Q: The target is a universal stress protein from Streptosporangiales.

Target sequence: MIIAGVDGSRAGLEACAWAAREAVLRGTPLTVMHALPRWCVDTADGRYADVAGWMRRGGLDLLAVAEDRAHRERPGLKVETVLAAGDPRTR

Starting binder: SPKEVIIIMAVKGDREELLERIRRIIEKFGEDVDAHIDVSDDDDDDNFVTVKIRFELKDDDDDSSEDILRDLIDDFLELFLRFRRDDD

Backbone model:
Amino acid sequence: MIIAGVDGSRAGLEACAWAAREAVLRGTPLTVMHALPRWCVDTADGRYADVAGWMRRGGLDLLAVAEDRAHRERPGLKVETVLAAGDPRTR
Amino acid sequence: SPKEVIIIMAVKGDREELLERIRRIIEKFGEDVDAHIDVSDDDDDDNFVTVKIRFELKDDDDDSSEDILRDLIDDFLELFLRFRRDDD
Repeated sequence: MIIAGVDGSRAGLEACAWAAREAVLRGTPLTVMHALPRWCVDTADGRYADVAGWMRRGGLDLLAVAEDRAHRERPGLKVETVLAAGDPRTR
Repeated sequence: SPKEVIIIMAVKGDREELLERIRRIIEKFGEDVDAHIDVSDDDDDDNFVTVKIRFELKDDDDDSSEDILRDLIDDFLELFLRFRRDDD
């Protein structure tokens, strides 16, 4: 299992390209992940639903860009994209 | 064959703090996994550090292995969010 974390930066896209090369060498699919704060992923209605929806759309868009970057590096590679929830607040 | 997970990410932040947090995650799972870490500066962007981590799960039952992988991935997602700063 190979997982590339992407954040929309050029560095993240190049890490994704490296991961694509590694996935082909190992004969495995590539999973590309982007993490959002959990409230962005879980909020479907209420006061912040529009903001959460916008954040999720943005995350899906950058995952699509990263998937395209991976396919440019290795055409035919099986790529899965995942928009994941995390907790960005730490003490 | 043992389950293997490779995680790659480029993050913006202090290299020393990043390494400390990665070591803590690995220590948390150290009895369940073997880990190999490669950290390098990004050639094109001095503010970014590329982290490549390969985990090998020790020979446990399949149910325990899936739970360990899920928890490991969750900890790395939290790490990713911490070093990715949401503010523009």

A: All structures and binding outcomes here are computed predictions, not measurements.

Q: Do the binder mutations Glu4→Asp, Ile7→Lys and Leu77→Tyr reduce its hold on the target?

A: Yes, the predicted hold is greatly reduced, so the starting binder remains the parent sequence, the one further mutations build on. Its Glu4 forms a salt bridge with target Arg26, Ile7 grazes target Ile3, and Leu77, in helix 2, rests against target Ala35 and Ala84. The variant cannot be placed reliably, leaving the cause open.

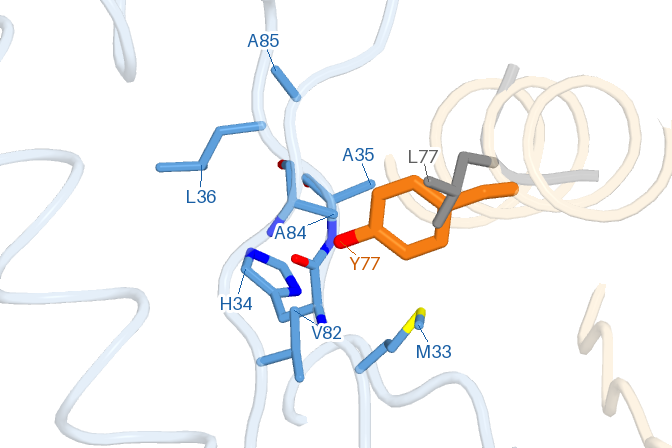
Leu77→Tyr laid onto the parent's pose near target Met33, Ala35 and Ala84, with the old side chain gray, the new one orange and target residues blue. Each close-up shows one of several predicted models, with close polar atoms joined by dashes; the text counts only contacts that most of the models share.

Q: Is binding stronger or weaker with Lys52→Arg, Leu77→Val, Leu81→Val and Arg84→Ala?

A: Neither; it is predicted to be about equal. Arg52 still lies against target Trp18, and both valines keep nonpolar contacts, with Val81 adding target Pro37. Ala84 gives up target Asp7. The parent sequence stays.

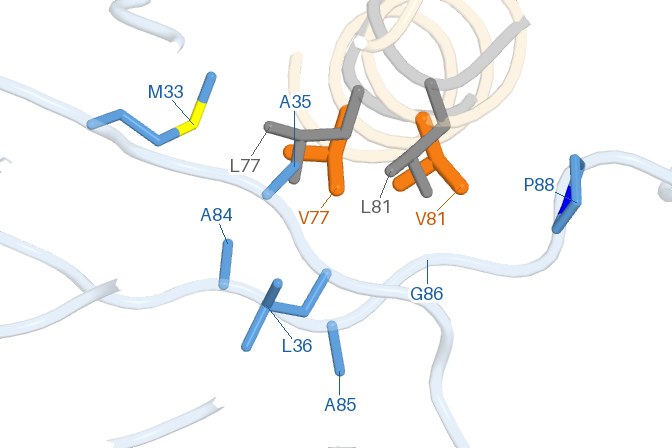
Leu81→Val and Leu77→Val near target Met33, Ala35, Ala84 and Pro88.

Q: Is the variant with Val5→Leu, Asp42→Ser and Thr50→Ile worth pursuing?

A: Yes, it is predicted to bind better, and it becomes the parent sequence. Leu5, in strand 1, settles against target Met1 and Ile3, which valine only grazes. Ser42, in a loop, hydrogen-bonds to target Glu14. Ile50, in strand 3, covers target Ala11, Glu14 and Ala15, where threonine makes no lasting contact. Added nonpolar packing and one less negative charge near that glutamate may both help.

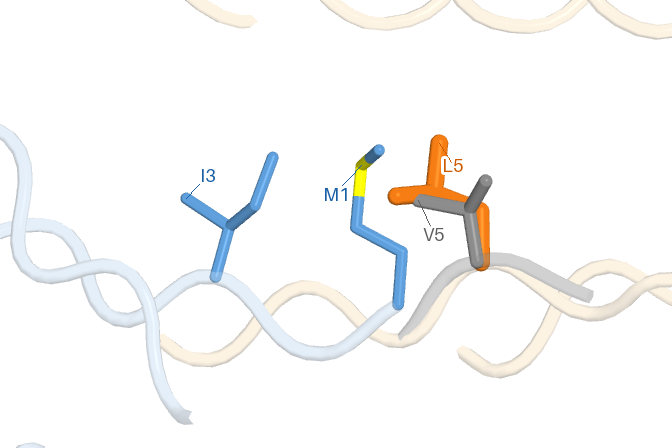
Val5→Leu beside target Met1 and Ile3.

Q: Do Glu4→Met, Ile7→Lys and Lys52→Arg loosen the hold?

A: Yes, the predicted hold drops sharply, and they are discarded. No reliable complex emerges. Methionine cannot keep the salt bridge to target Arg26, and Lys7 again puts a charge in a largely nonpolar strand; either could be responsible.

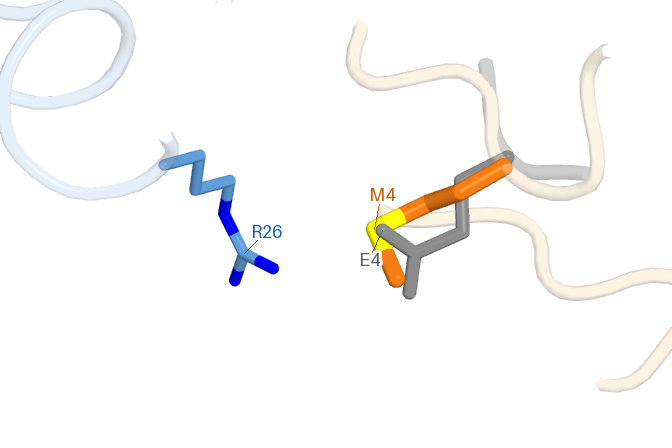
Glu4→Met beside target Arg26.

Q: Stronger or weaker with Met9→Phe, Asp44→Ala and Lys52→Arg?

A: About equal in the prediction, so the parent sequence stands. Phe9 sits more fully against target Gly5 than methionine does. Ala44 keeps the hydrogen bonds to target Arg10 and Glu14, which come from its backbone, and Arg52 keeps target Trp18.

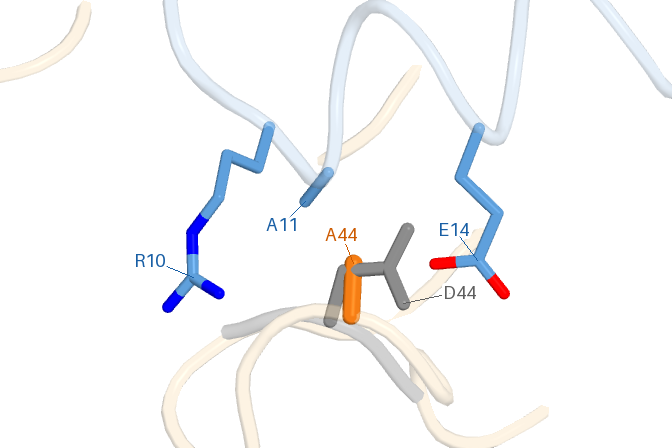
Asp44→Ala near target Arg10, Ala11 and Glu14.

Q: Are Asp43→His, Arg82→Lys and Arg84→Lys worth pursuing?

A: Not for binding, which is predicted to be much the same. His43 removes a like charge near target Glu14, and Lys84 hydrogen-bonds to the backbone of target Ala35, but binder Arg85 loses target Gly8. None is kept.

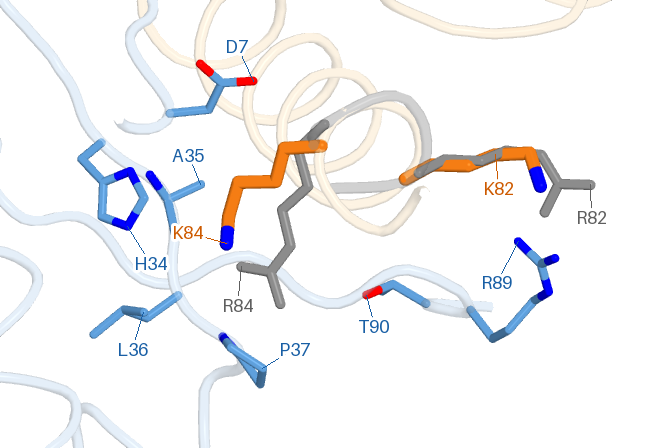
Arg84→Lys and Arg82→Lys near target Asp7, His34, Ala35 and Arg89.

Q: Does the step with Asp44→Ala, Leu69→Phe and Phe80→Lys reduce the hold?

A: No, the modelled hold is essentially unaffected, and the parent sequence stays. Phe80, in helix 2, covers target Gly5 through Asp7, His34 and Ala35. Lysine keeps only the aspartate, but forms a salt bridge with it that may compensate. Neither residue at binder position 69 engages the target.

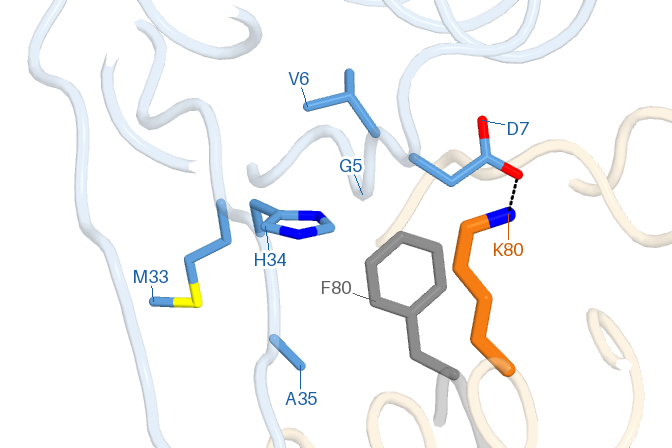
Phe80→Lys near target Gly5, Asp7 and Ala35.

Q: Which word fits Met9→Ser, Ile50→Asn and Leu79→His: stronger or weaker?

A: Weaker, by prediction, so they are dropped. Ser9 gains a hydrogen bond to target Gly5, but Asn50 abandons target Ala11, Glu14 and Ala15, a patch that probably prefers a nonpolar partner. The binder shifts, and its Ser42 and Asp43 lose their bonds to target Glu14. Binder position 79 stays off the interface.

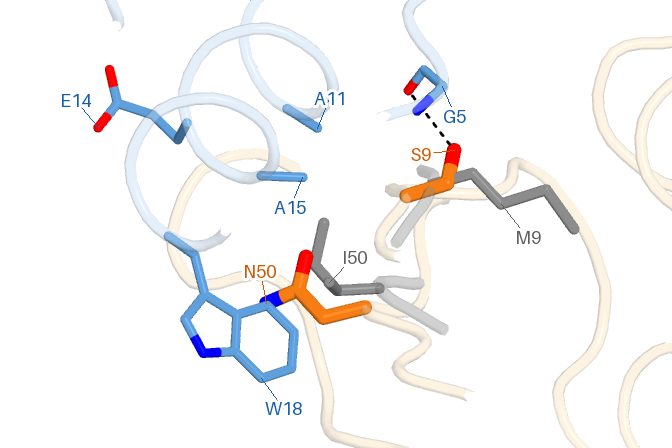
Ile50→Asn and Met9→Ser near target Gly5, Ala11, Glu14 and Ala15.

Q: Is combining Lys52→Arg, Leu77→Ser, Glu78→Val and Phe80→Trp worthwhile?

A: No, it is predicted to bind worse and is set aside. Val78 removes a like charge beside target Asp87, but small, polar Ser77 only skims target Met33 and Ala84, where leucine packs. Trp80 gains target Met33 while losing Val6, Asp7 and His34. The lost packing may outweigh the gains.

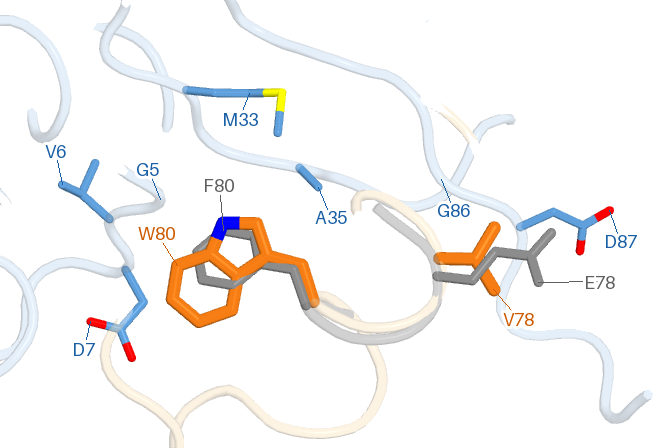
Phe80→Trp and Glu78→Val near target Gly5, Met33, Ala35 and Asp87.

Q: Do Ala10→Tyr, Ser42→Arg, Leu77→Met and Leu81→Asn weaken the hold?

A: Yes, greatly in the prediction, so the parent sequence stays. There is no dependable structure to explain why. Tyrosine may be too large where Ala10 meets target Ala11, and asparagine too polar for Leu81's place against target Ala35, Leu36 and Pro37.

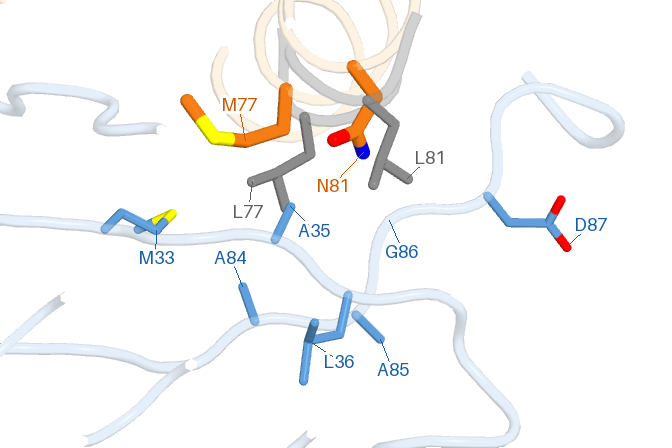
Leu81→Asn and Leu77→Met near target Met33, Ala35, Leu36 and Ala84.

Q: Stronger or weaker with Ala10→Glu, Asp43→Asn, Lys52→Tyr and Phe80→Gly?

A: Predicted binding is weaker, and nothing carries forward. Asn43 adds a hydrogen bond to target Glu14, and Tyr52 reaches target Glu22. Glu10 touches more of the target than alanine but brings negative charge near target Asp7, while Gly80 loses all the ring's packing. Those last two effects are plausible costs.

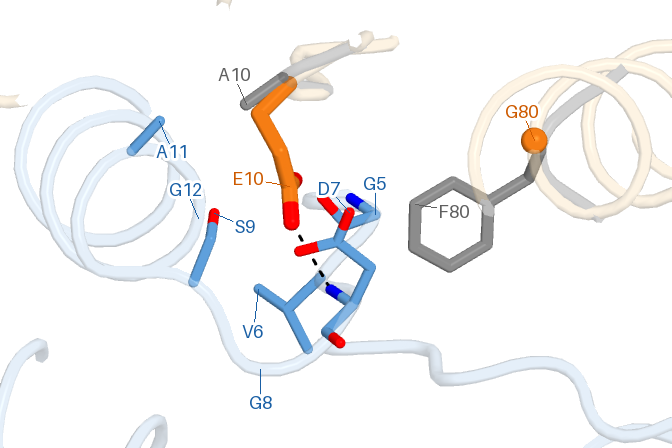
Ala10→Glu and Phe80→Gly near target Gly5, Val6, Asp7 and Ala11.

Q: Are Ile6→Leu, Ile8→Trp, Asp43→Tyr and Arg85→Ile worth keeping?

A: No, the variant is expected to bind worse. Leu6 and Trp8 preserve the backbone pairing with target Met1, Ile3 and Gly5. However, Trp8 loses target Ala15, binder Lys52 loses target Trp18, and Ile85 loses target Gly8. The bulky tryptophan may fit the target's helix less well than isoleucine.

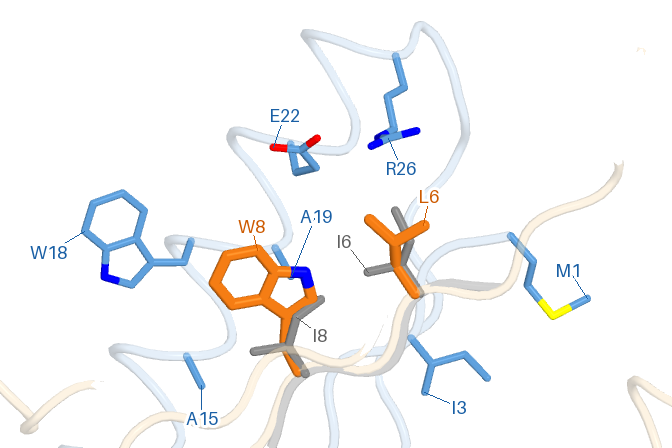
Ile8→Trp and Ile6→Leu near target Ile3, Ala15, Trp18 and Arg26.

Q: Do Met9→Phe, Leu77→Val, Glu78→Asp and Leu81→Val reduce the hold?

A: No, the predicted hold becomes firmer, and this is the new parent sequence. Phe9 rests on target Gly5, Val77 keeps target Met33 and Ala84, and Val81 adds target Pro88. The shorter Asp78 trades a close like-charge approach to target Asp87 for a hydrogen bond to its backbone. The other three mutations appear in earlier neutral steps, which hints at Asp78, but their companions differ, so credit stays with the group.

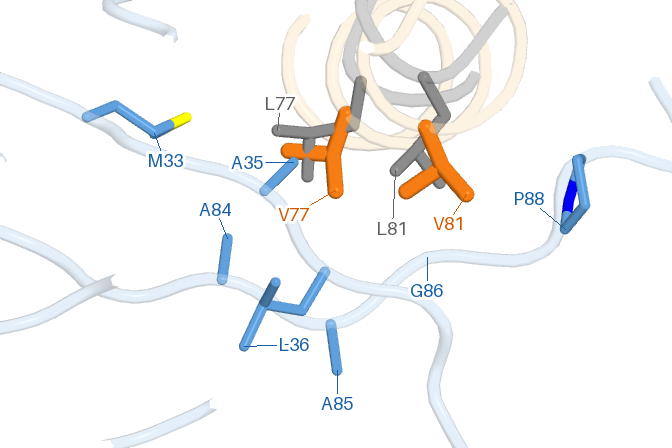
Leu81→Val and Leu77→Val beside target Met33, Leu36, Ala84 and Pro88.

Q: Is binding stronger or weaker with Asp43→Glu, Asp44→Ala, Lys52→Arg and Arg85→Phe?

A: Neither; it is computed to be about equal, and the parent sequence stands. Glu43 and Ala44 still bond to target Glu14 through their backbones, which may explain the tolerance. Phe85 gains target Asp7, while binder Arg84 loses its bond to target His34.

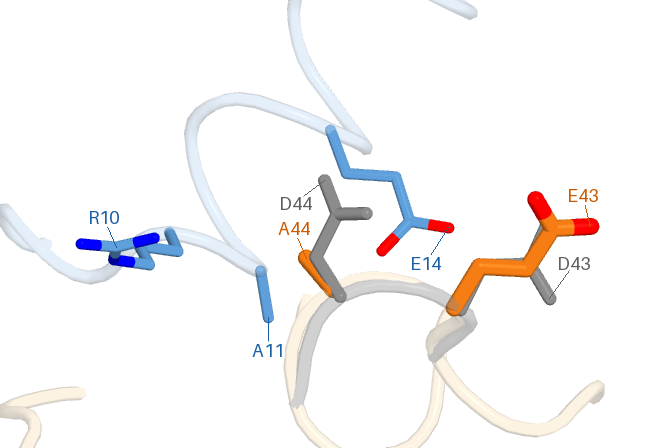
Asp44→Ala and Asp43→Glu near target Arg10, Ala11 and Glu14.

Q: Is the step with Ala10→Glu, Asp45→Tyr, Phe80→Ile and Arg82→Ser worth pursuing?

A: No, predicted binding is worse, so it is dropped. Glu10 hydrogen-bonds to the target's loop from Asp7 to Ser9, but leaves target Ala11. Ile80 loses target Gly5, and binder Ser42 and Asp43 lose their bonds to target Glu14. The new bonds apparently do not repay those losses.

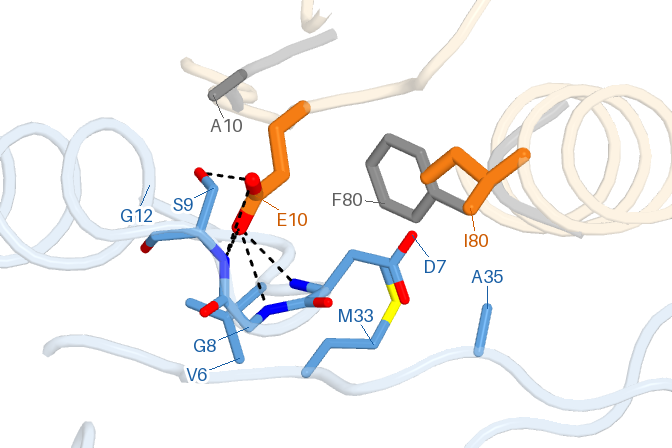
Ala10→Glu and Phe80→Ile near target Asp7, Ser9 and Ala35.

Q: Do Phe9→Asn, Ala10→Leu, Asp44→Ile and Asp45→Tyr loosen the hold?

A: Yes, the modelled hold is far weaker, and none is kept. Tyr45 gains a hydrogen bond to target Arg10, but Asn9 only brushes target Gly5, and Leu10 loses target Ala11. Binder residues 42 to 44 also lose their hydrogen bonds to target Glu14, suggesting that both strand and loop sit less snugly.

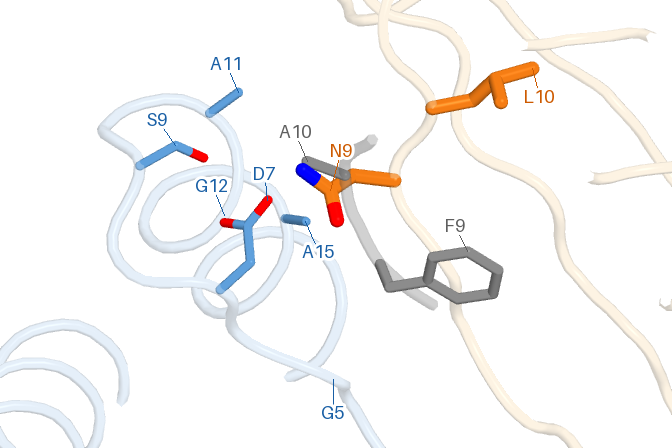
Phe9→Asn and Ala10→Leu near target Gly5, Ala11 and Ala15.

Q: Stronger or weaker with Leu5→Tyr, Asp43→Gln, Phe48→Gln and Arg82→Trp?

A: Much weaker in the prediction, so the parent sequence stays. Tyr5 loses target Ile3, Gln48 swaps packing against target Ser9 for a hydrogen bond, and Trp82 scarcely reaches target Pro88, where arginine rests. Binder Glu4 loses its backbone pairing with target Met1, so the strand's end may be loosening.

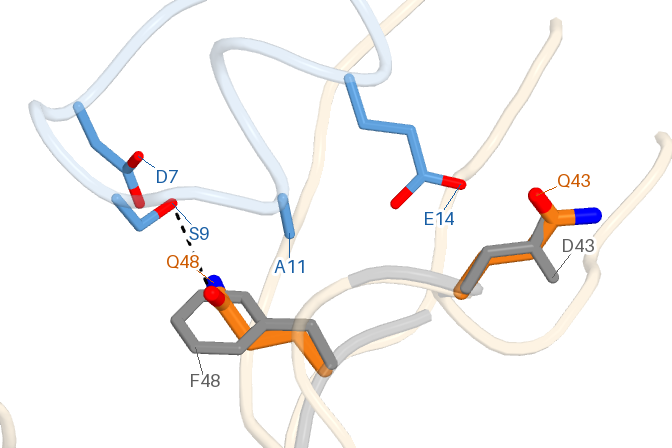
Phe48→Gln and Asp43→Gln near target Ser9, Ala11 and Glu14.

Q: Are Glu4→Lys, Lys52→Glu, Asp78→Ile and Arg82→Lys worth pursuing?

A: No, they are predicted to bind far worse and are discarded. Without a trustworthy placement, the reason is uncertain. Lys4 would face target Arg26 with a like charge, and Ile78 has no side-chain oxygen to bond with the backbone of target Asp87.

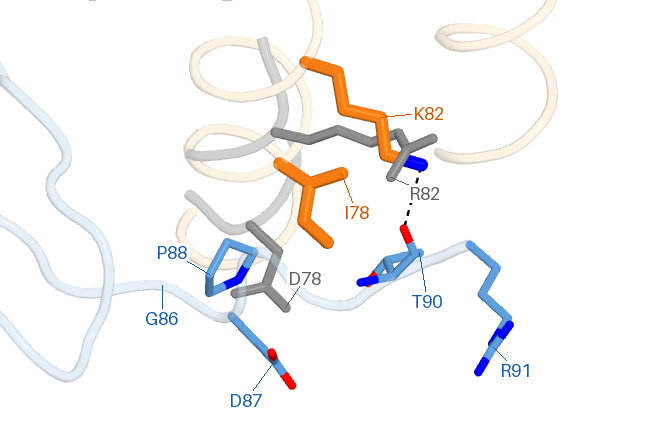
Asp78→Ile and Arg82→Lys near target Gly86, Asp87 and Pro88.

Q: Do Ala10→Thr, Lys52→Ala, Val77→Phe and Arg82→Gln reduce the hold?

A: Yes, the predicted hold falls steeply, and the parent sequence is retained. Thr10 gains a hydrogen bond to target Asp7, but Phe77 loses target Ala84 and Gln82 loses target Pro88. Binder Phe9 and Phe80 both leave target Gly5, perhaps because the larger Thr10 and Phe77 disturb the fit.

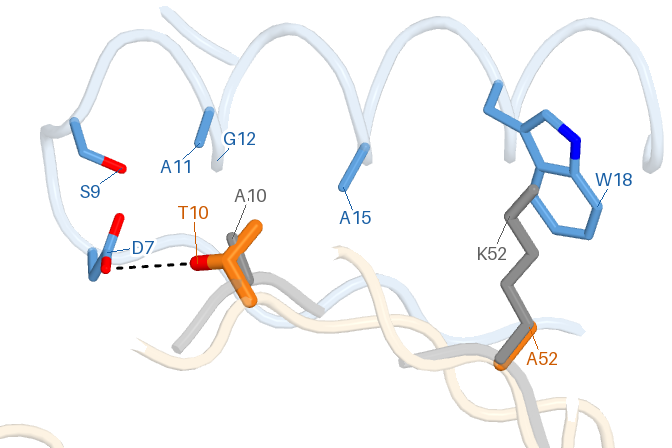
Ala10→Thr and Lys52→Ala near target Asp7, Ala11 and Trp18.

Q: Which design is best overall?

A: The one carrying Val5→Leu, Met9→Phe, Asp42→Ser, Thr50→Ile, Leu77→Val, Glu78→Asp and Leu81→Val. It is predicted to bind far better than the start, with a confidently modelled interface.

Its sequence: SPKELIIIFAVKGDREELLERIRRIIEKFGEDVDAHIDVSDSDDDDNFVIVKIRFELKDDDDDSSEDILRDLIDDFVDLFVRFRRDDD

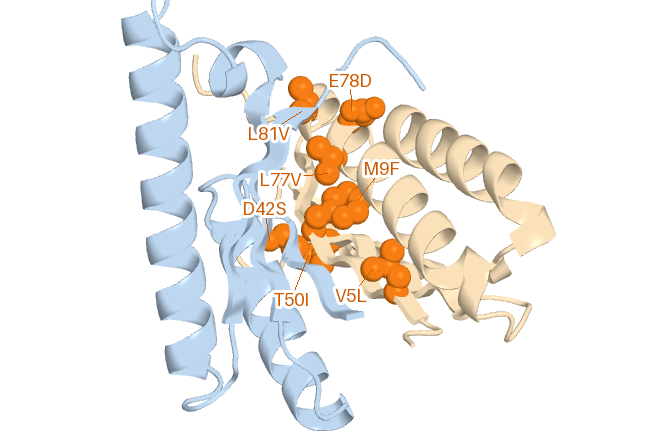
The whole final complex, with the target pale blue, the binder pale orange and side chains that differ from the start as orange spheres.

Q: What does this target want from a binder?

A: The predictions favor a strand that pairs its backbone with target Met1, Ile3 and Gly5. On that binder strand, they favor Glu4 opposite target Arg26, nonpolar Leu5, Ile6, Ile8 and Phe9, and a small Ala10. Binder Phe48 and Ile50 supply nonpolar packing around target Ala11, while Ser42 and the backbone of residues 43 and 44 hydrogen-bond to target Glu14.

In the binder's helix 2, they favor valine or leucine at 77 and 81 against the patch around target Met33, Ala35 and Ala84, with Asp78 at the backbone of target Asp87. Phe80 covers target Gly5, though lysine there is tolerated in one combination.

They disfavor variants that enlarge binder Ala10 or Ile8, replace Glu4, put lysine at 7, or make 48, 50, 77 or 81 polar. Because every step combines mutations, each of these preferences is an inference.